# Fitting a nanobody to PTS glucose transporter subunit IIA

The site on PTS glucose transporter subunit IIA from Verrucomicrobiota poses a problem of mixed chemistry. Small and nonpolar side chains along a helix lie near aromatic rings and basic residues, so a binder has to cover a greasy surface while accommodating charge.

Target sequence (possibly one domain of the protein): MVEEDMLVSDLLSPEQIKLELTSTTRLEAIYEVALLLEHHPCVVELQSFYQAVVARERLQSTYVGEGVAFPHARTDFVKDMVIAVGRSSQGIYFGDAERKVSLIFLLGTPKRLTSHYLALVGGLARLVKDTTVRTQLIQAPTAERFIAVLEEAEKRI

Starting nanobody: EVQLVESGGGLVQPGGSLRLSCAASGRIFDVILNGWFRQAPGQEREFVALILVGGVFTDYSDSAKGRFTISRDNAKNTVYLQMNSLKPEDTGVYFCAAFQGGRYFKTYWGQGTQVTVSS

This is the structural model for those sequences.
Amino acid sequence: MVEEDMLVSDLLSPEQIKLELTSTTRLEAIYEVALLLEHHPCVVELQSFYQAVVARERLQSTYVGEGVAFPHARTDFVKDMVIAVGRSSQGIYFGDAERKVSLIFLLGTPKRLTSHYLALVGGLARLVKDTTVRTQLIQAPTAERFIAVLEEAEKRI
Amino acid sequence: EVQLVESGGGLVQPGGSLRLSCAASGRIFDVILNGWFRQAPGQEREFVALILVGGVFTDYSDSAKGRFTISRDNAKNTVYLQMNSLKPEDTGVYFCAAFQGGRYFKTYWGQGTQVTVSS
Repeated sequence: MVEEDMLVSDLLSPEQIKLELTSTTRLEAIYEVALLLEHHPCVVELQSFYQAVVARERLQSTYVGEGVAFPHARTDFVKDMVIAVGRSSQGIYFGDAERKVSLIFLLGTPKRLTSHYLALVGGLARLVKDTTVRTQLIQAPTAERFIAVLEEAEKRI
Repeated sequence: EVQLVESGGGLVQPGGSLRLSCAASGRIFDVILNGWFRQAPGQEREFVALILVGGVFTDYSDSAKGRFTISRDNAKNTVYLQMNSLKPEDTGVYFCAAFQGGRYFKTYWGQGTQVTVSS
């Protein structure tokens, strides 16, 4: 049995979180979130990373349920795992009418780091499936509180 | 403990199809995602597909996109991999995986099922 300890909160800083997205469409919202990574040291080329995310999203929506989506790319346009987060009180349509999203977790993963990708996706899915955690994320008044909610939830058994 | 049993492998000609099954039992209530991996002789085990429990989110390796479909029957706790347009490069042992959430991720593996694509 292989155990991997990948904490989502360790990959985030406050500048990687936007608590009120202004975009109303899926691709605009993904771009607005991607811009949070514009100066991130692990992002090799932002526009290429964004285009890889768009290409992936167009193949199949990354909606995961409960108002959450995981737009992502497994691409060498990032050097290491990256996350950016966007929150929308108005919601963003991610496909059919039942897929209105209030939380976007944008993920970048180098192609060599498949096991880290799986741990990140699994960890995020576990966190956002918890209604209490999800409500706290939606209600967080600052990026710092948003990160703290994630950190506290990750430390619980 | 989570126990995983794969089936459905075999010998198939290029262009053919196979459907792999993976039955899960034991303490499965904490499983948060399932995956399929494969290993060719002399190669490292490589990712093929994943599915989140609940069935909405799936993802695929570049080599699997458009040809393979992962799915899950929640009532039977069974994960499937439908493989179409098979190529000799798809030959290998296919492993089912379960990722159990908790304080740390735990990964459980089946014993594997052989897929051979050959004329």

Each chain is numbered sequentially, without an antibody numbering scheme. All structures and outcomes here reflect a prediction model's reading of the interface, and none comes from the laboratory.

Initially, the binder's CDR2 spans the target from R56 and V64 to H72 and Y117, while its framework, CDR1 and CDR3 meet the helix bearing L118 and G122. Each variant is built on the running best and compared with it.

## 1. K106->R

The CDR3 swap K106->R is predicted to be neutral, and the starting design stays. Lysine rests against target E3, whereas arginine only grazes it. Both are positively charged, and the closer contact apparently matters little.

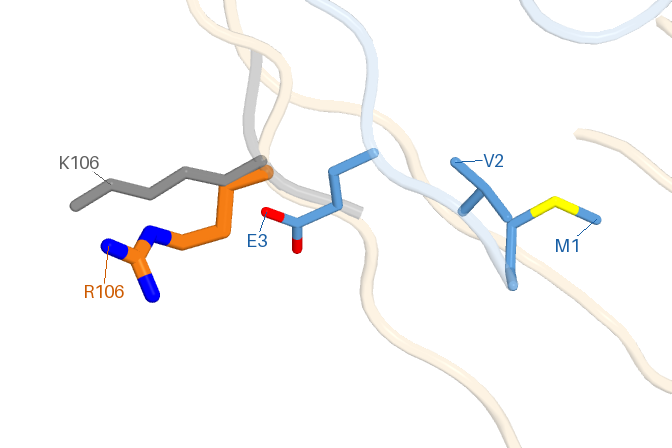
K106->R near target M1, V2 and E3, with the old side chain gray, the new one orange and target residues blue. Here and below, any dashes link polar atoms that lie close in one sampled model; some don't hold up in repeat predictions, and the text doesn't count them.

## 2. V53->W

V53->W in CDR2 ranks higher and becomes the running best. Valine hardly reaches target K129, but tryptophan lies against V64, A125 and K129. Its broad ring plausibly covers nonpolar surface that valine leaves open, including the hydrocarbon stem of the lysine. Binder L52 also gains target F70 and V121, while binder F99 loses target L118.

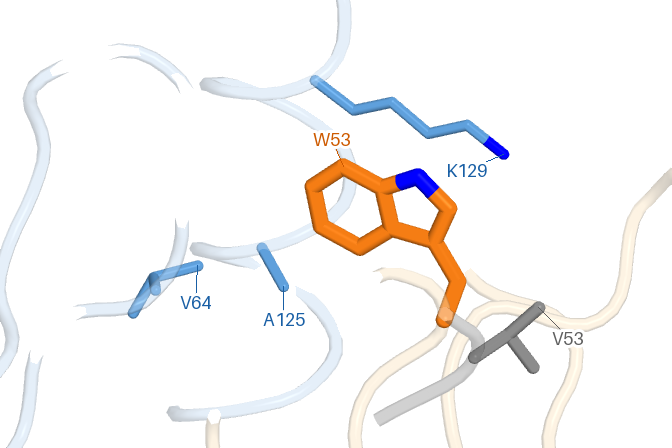
V53->W beside target V64, A125 and K129.

## 3. L52->Q/V56->L/R103->N

The combination L52->Q/V56->L/R103->N is predicted to be strongly deleterious and is discarded. Beforehand, binder L52 sits among target V64, F70, V121 and A125, binder V56 meets target Y63, and binder R103 meets target I157. The variant cannot be placed reliably, so its contacts are unknown. A polar amide in the greasy surroundings of position 52 is a possible cause, though no swap is isolated.

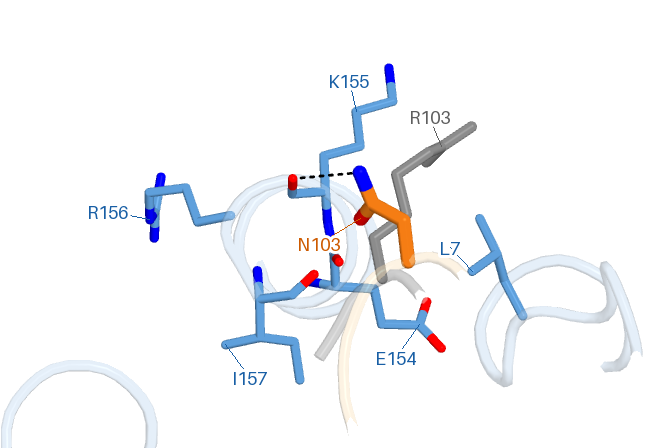
R103->N near target L7, E154, K155 and I157.

## 4. L52->G/Y104->H/F105->H

L52->G/Y104->H/F105->H ranks far lower and is dropped. Again, no dependable binding arrangement emerges. Glycine removes the CDR2 leucine's nonpolar side chain. In CDR3, more polar histidines replace F105, which covered target E4, A119 and G122, and Y104, which skimmed the acidic N-terminus. Lost hydrophobic coverage is a reasonable explanation, but it cannot be assigned to one position.

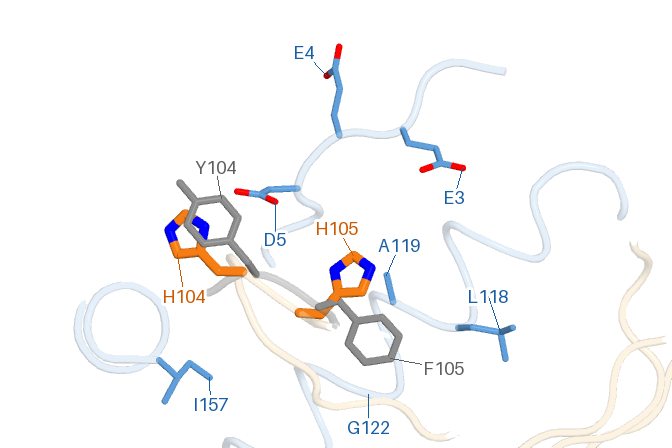
Y104->H/F105->H near target E3, E4, D5, A119 and G122.

## 5. G102->D

G102->D in CDR3 leaves the ranking essentially unchanged and is not kept. Like glycine, aspartate only brushes target R126 and I157, and it forms no salt bridge with the arginine. Elsewhere, binder I32 gains target A125 and binder W109 gains target M1, without evident benefit.

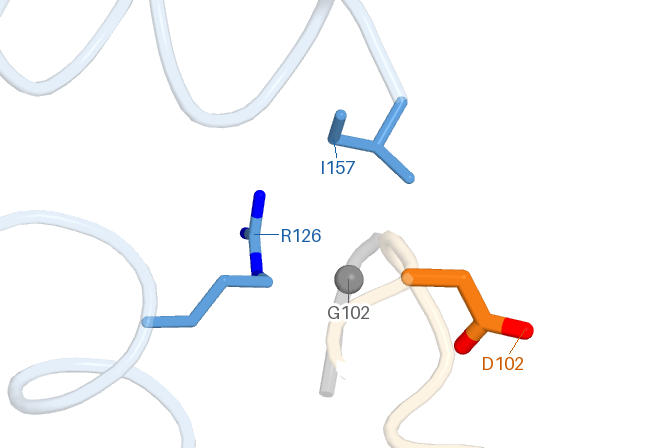
G102->D beside target R126 and I157.

## 6. G54->N/V56->L

The CDR2 pair G54->N/V56->L is predicted to be beneficial and is carried forward. Glycine had no consistent partner, whereas asparagine hydrogen-bonds to the backbone of target V64. The longer leucine keeps target Y63 and adds V64. Either swap could help secure this target loop.

Binder I32 and Y104 also gain target A125 and D5, respectively. The improvement comes despite binder L52 losing target F70 and V121, and binder W53 losing V64.

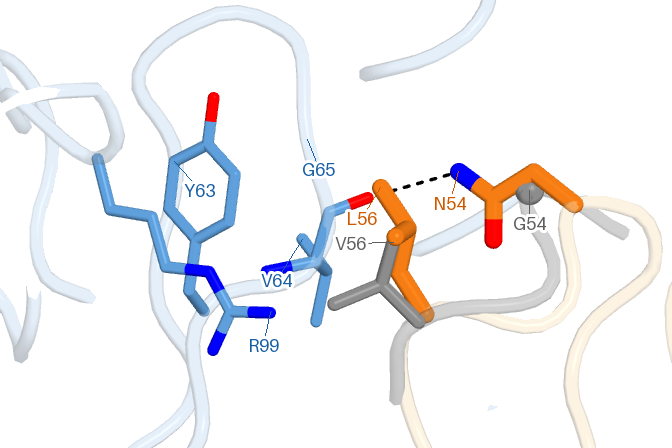
G54->N/V56->L along target Y63, V64 and G65.

## 7. L50->Y/L56->K/F57->Y

With L50->Y/L56->K/F57->Y, all in CDR2, the design ranks far lower, and the running best stands. Binder Y50 keeps target Y117 and L118, adds V121 and hydrogen-bonds to Y117. Binder Y57 gains a hydrogen bond to target H72 but loses T62. Binder K56 gives up target Y63 and V64 for a glancing contact with Q60. The new hydrogen bonds may not repay the lost packing and the cost of stripping water from the hydroxyls.

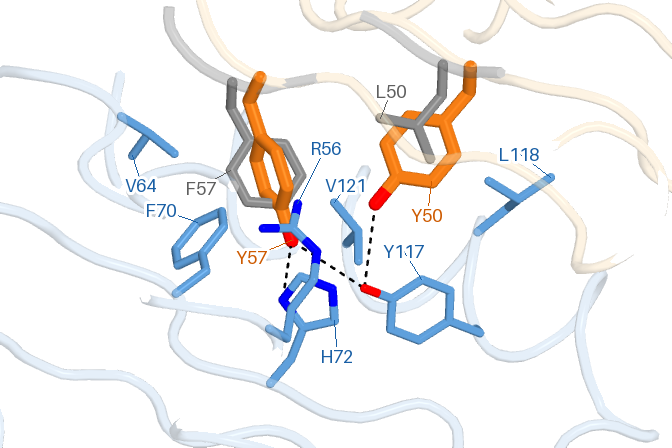
L50->Y/F57->Y among target V64, F70, H72, Y117, L118 and V121.

## 8. L33->V

L33->V in CDR1 is predicted to be deleterious and is rejected. Leucine only skirts target L118, V121 and G122, while valine settles against L118 and V121, so the local contacts do not explain the result. The surroundings shift too: binder F47 trades target L118 for R74 and Y117, binder F99 gains target A119, and binder Y104 loses target D5.

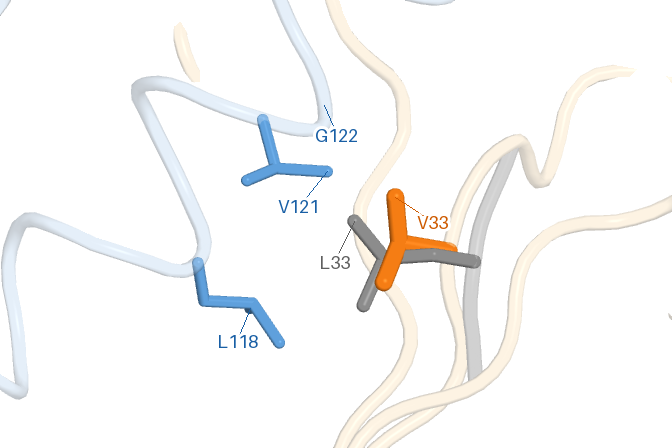
L33->V facing target L118, V121 and G122.

## 9. Y104->R/K106->R

Y104->R/K106->R in CDR3 is predicted to be neutral and is not adopted. Tyrosine leaned on target D5, but binder R104 only grazes E4 and D5. Position 106 loses its faint contact with target V2 and E3. Neither arginine forms a salt bridge, perhaps because this acidic end of the target is mobile and well solvated.

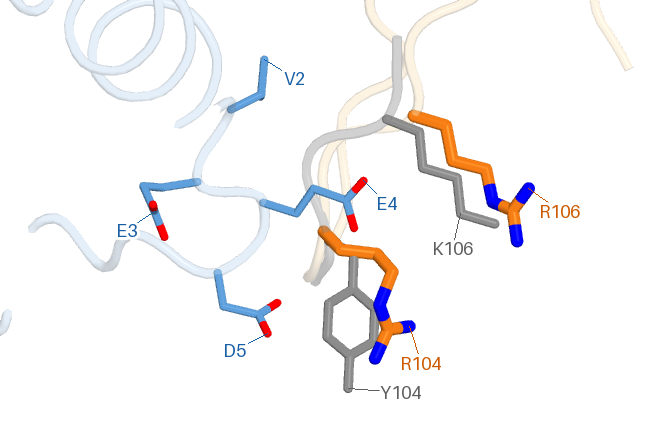
Y104->R/K106->R near target V2, E3, E4 and D5.

## 10. I32->V/L33->M/T58->I

I32->V/L33->M/T58->I ranks higher and takes over as the running best. In CDR1, valine preserves the contacts with target G122, A125 and R126, and methionine turns marginal contacts with L118, V121 and G122 into full ones. Its long, flexible side chain may suit the hollow left by the target's glycine. In CDR2, isoleucine loses threonine's hydrogen bond to target Q60 but keeps the backbone hydrogen bond to target R56. The gain belongs to the swaps as a group.

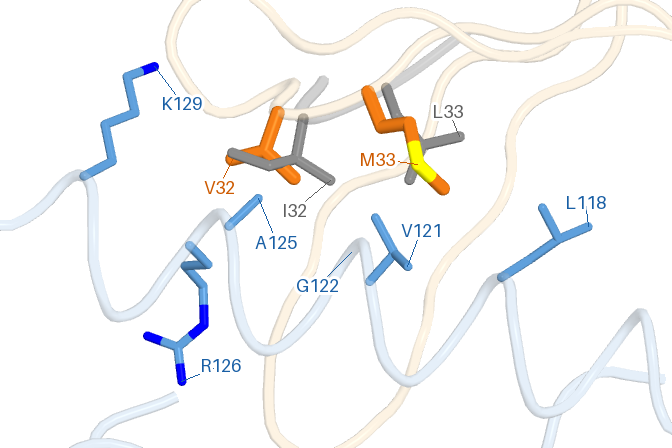
I32->V/L33->M against target L118, V121, G122, A125 and R126.

## 11. L50->P/R103->G/F105->I

L50->P/R103->G/F105->I is predicted to be strongly deleterious and is set aside. Binder position 50 shifts from target Y117 to L118, and proline, which lacks a backbone NH, may disturb its strand. In CDR3, glycine loses target I157 and only approaches D5 and L7, while isoleucine barely reaches the A119 that phenylalanine covered. Binder F57 also loses target T62. Any of these changes could contribute.

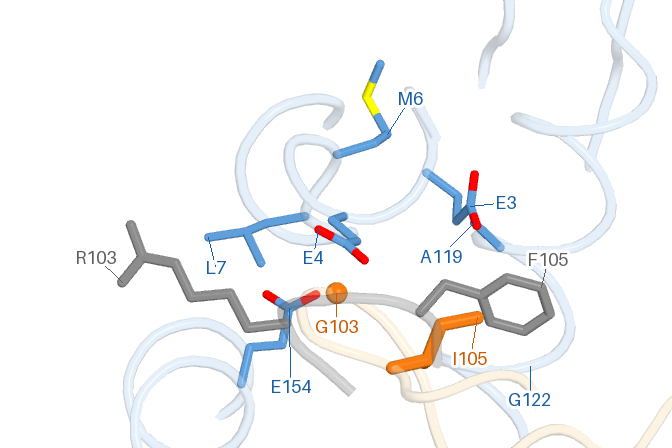
R103->G/F105->I near target E4, L7, A119 and G122.

## 12. D59->L/G102->T

D59->L/G102->T ranks far lower, leaving the running best in place. In CDR2, aspartate formed a salt bridge with target R56 and hydrogen bonds to H72 and Y117. Leucine touches both rings but can supply none of these polar interactions. Position 102 remains peripheral, so the lost network is the likelier cause. A new salt bridge from binder D62 to target R74 does not rescue the variant, and binder M33 loses target L118.

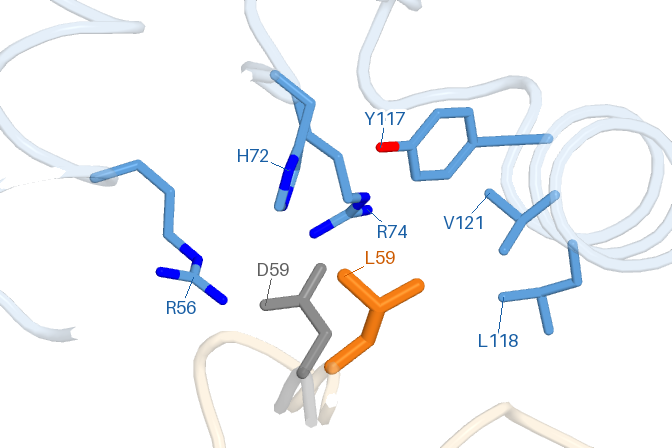
D59->L among target R56, H72, R74 and Y117.

## 13. M33->A/I58->T/F105->L

The swaps M33->A/I58->T/F105->L are predicted to be deleterious and are not retained. Alanine loses methionine's hold on target L118, V121 and G122. Threonine restores the hydrogen bond to target Q60, and binder L105 keeps target A119 while adding G122. The vacated space at position 33 may outweigh those gains.

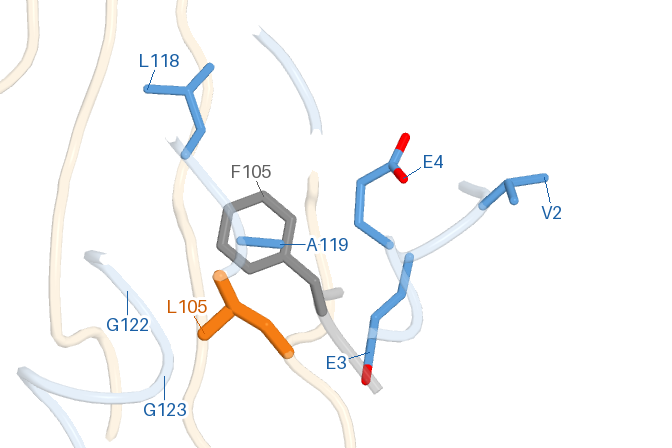
F105->L near target E4, L118, A119 and G122.

## 14. L56->F/F57->R

For L56->F/F57->R, the predicted effect is strongly deleterious, and the running best is unchanged. Binder F56 retains target Y63 and V64. Binder R57, however, leaves the pocket of target T62, V64, F70 and H72 and merely grazes R56 and Q60. A charged group probably fits this largely nonpolar pocket poorly. Binder M33, F47 and L52 also lose contacts with the target helix, although L50 and F99 gain L118.

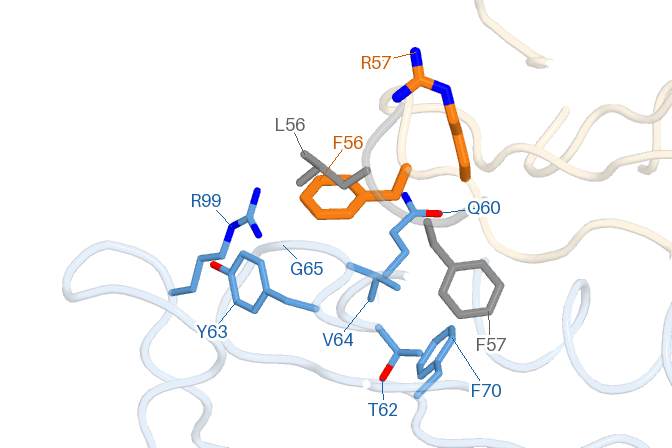
L56->F/F57->R near target Q60, T62, Y63, V64 and F70.

## 15. L50->Y/L56->H/G101->E

L50->Y/L56->H/G101->E ranks far lower and is discarded. Binder Y50 adds target L118 to its Y117 contact, while binder H56 keeps target V64 but loses Y63. In CDR3, glutamate rests against target R126 without a salt bridge, and glycine's backbone hydrogen bond to that arginine disappears. Binder D59 also loses its hydrogen bond to target Y117, possibly because the neighboring tyrosine crowds it. The individual effects remain unresolved.

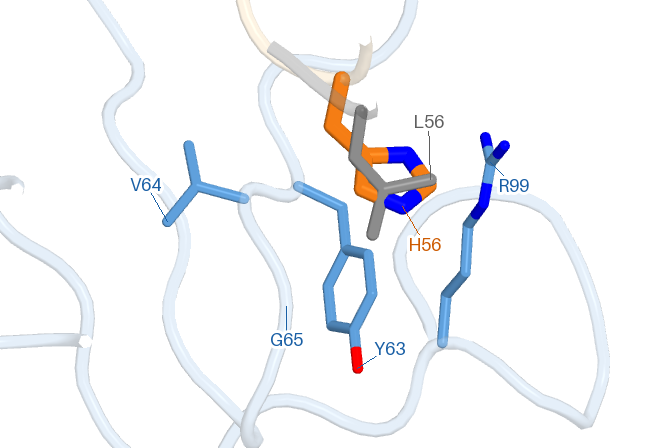
L56->H beside target Y63, V64 and G65.

## The resulting design

The overall best is variant 10, which carries I32->V/L33->M/V53->W/G54->N/V56->L/T58->I. It ranks far higher than the starting design, and its interface is predicted with confidence.

Final sequence: EVQLVESGGGLVQPGGSLRLSCAASGRIFDVVMNGWFRQAPGQEREFVALILWNGLFIDYSDSAKGRFTISRDNAKNTVYLQMNSLKPEDTGVYFCAAFQGGRYFKTYWGQGTQVTVSS

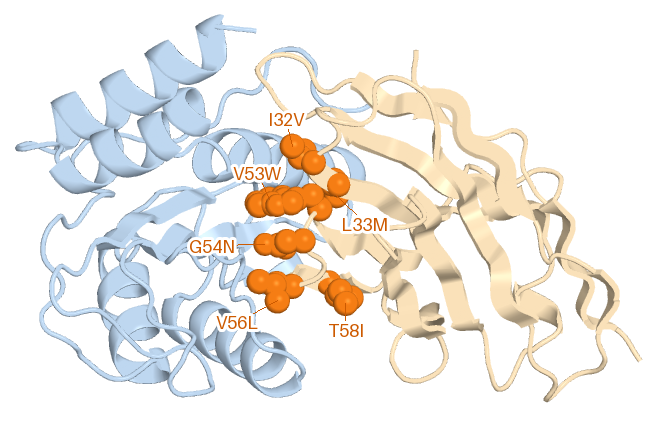
The final complex, with the target pale blue, the binder pale orange and side chains that differ from the start as orange spheres.

## What the target wants from a binder

The predictions favor a largely nonpolar CDR2 with well-placed polar anchors. Binder F57 fills the pocket around target F70, L50 meets Y117, L52 bridges V64 and A125, and L56 covers Y63 and V64. A large aromatic at binder position 53 is the only improvement isolated by a single swap. Binder D59 supplies a carboxylate to target R56, H72 and Y117, while N54 and G101 hydrogen-bond to the target's V64 backbone and to R126, respectively.

Along the target helix from L118 to R126, the predictions favor hydrophobic coverage by binder V32, M33, F37, F47 and F105, with a long side chain at position 33. They disfavor variants that shorten that residue, remove the acid at 59, put tyrosine or proline at 50, replace leucine at 52, or introduce polar groups at 56 or 57, although most of this evidence comes from combined swaps. Charged swaps at binder positions 102, 104 and 106 offer no predicted benefit.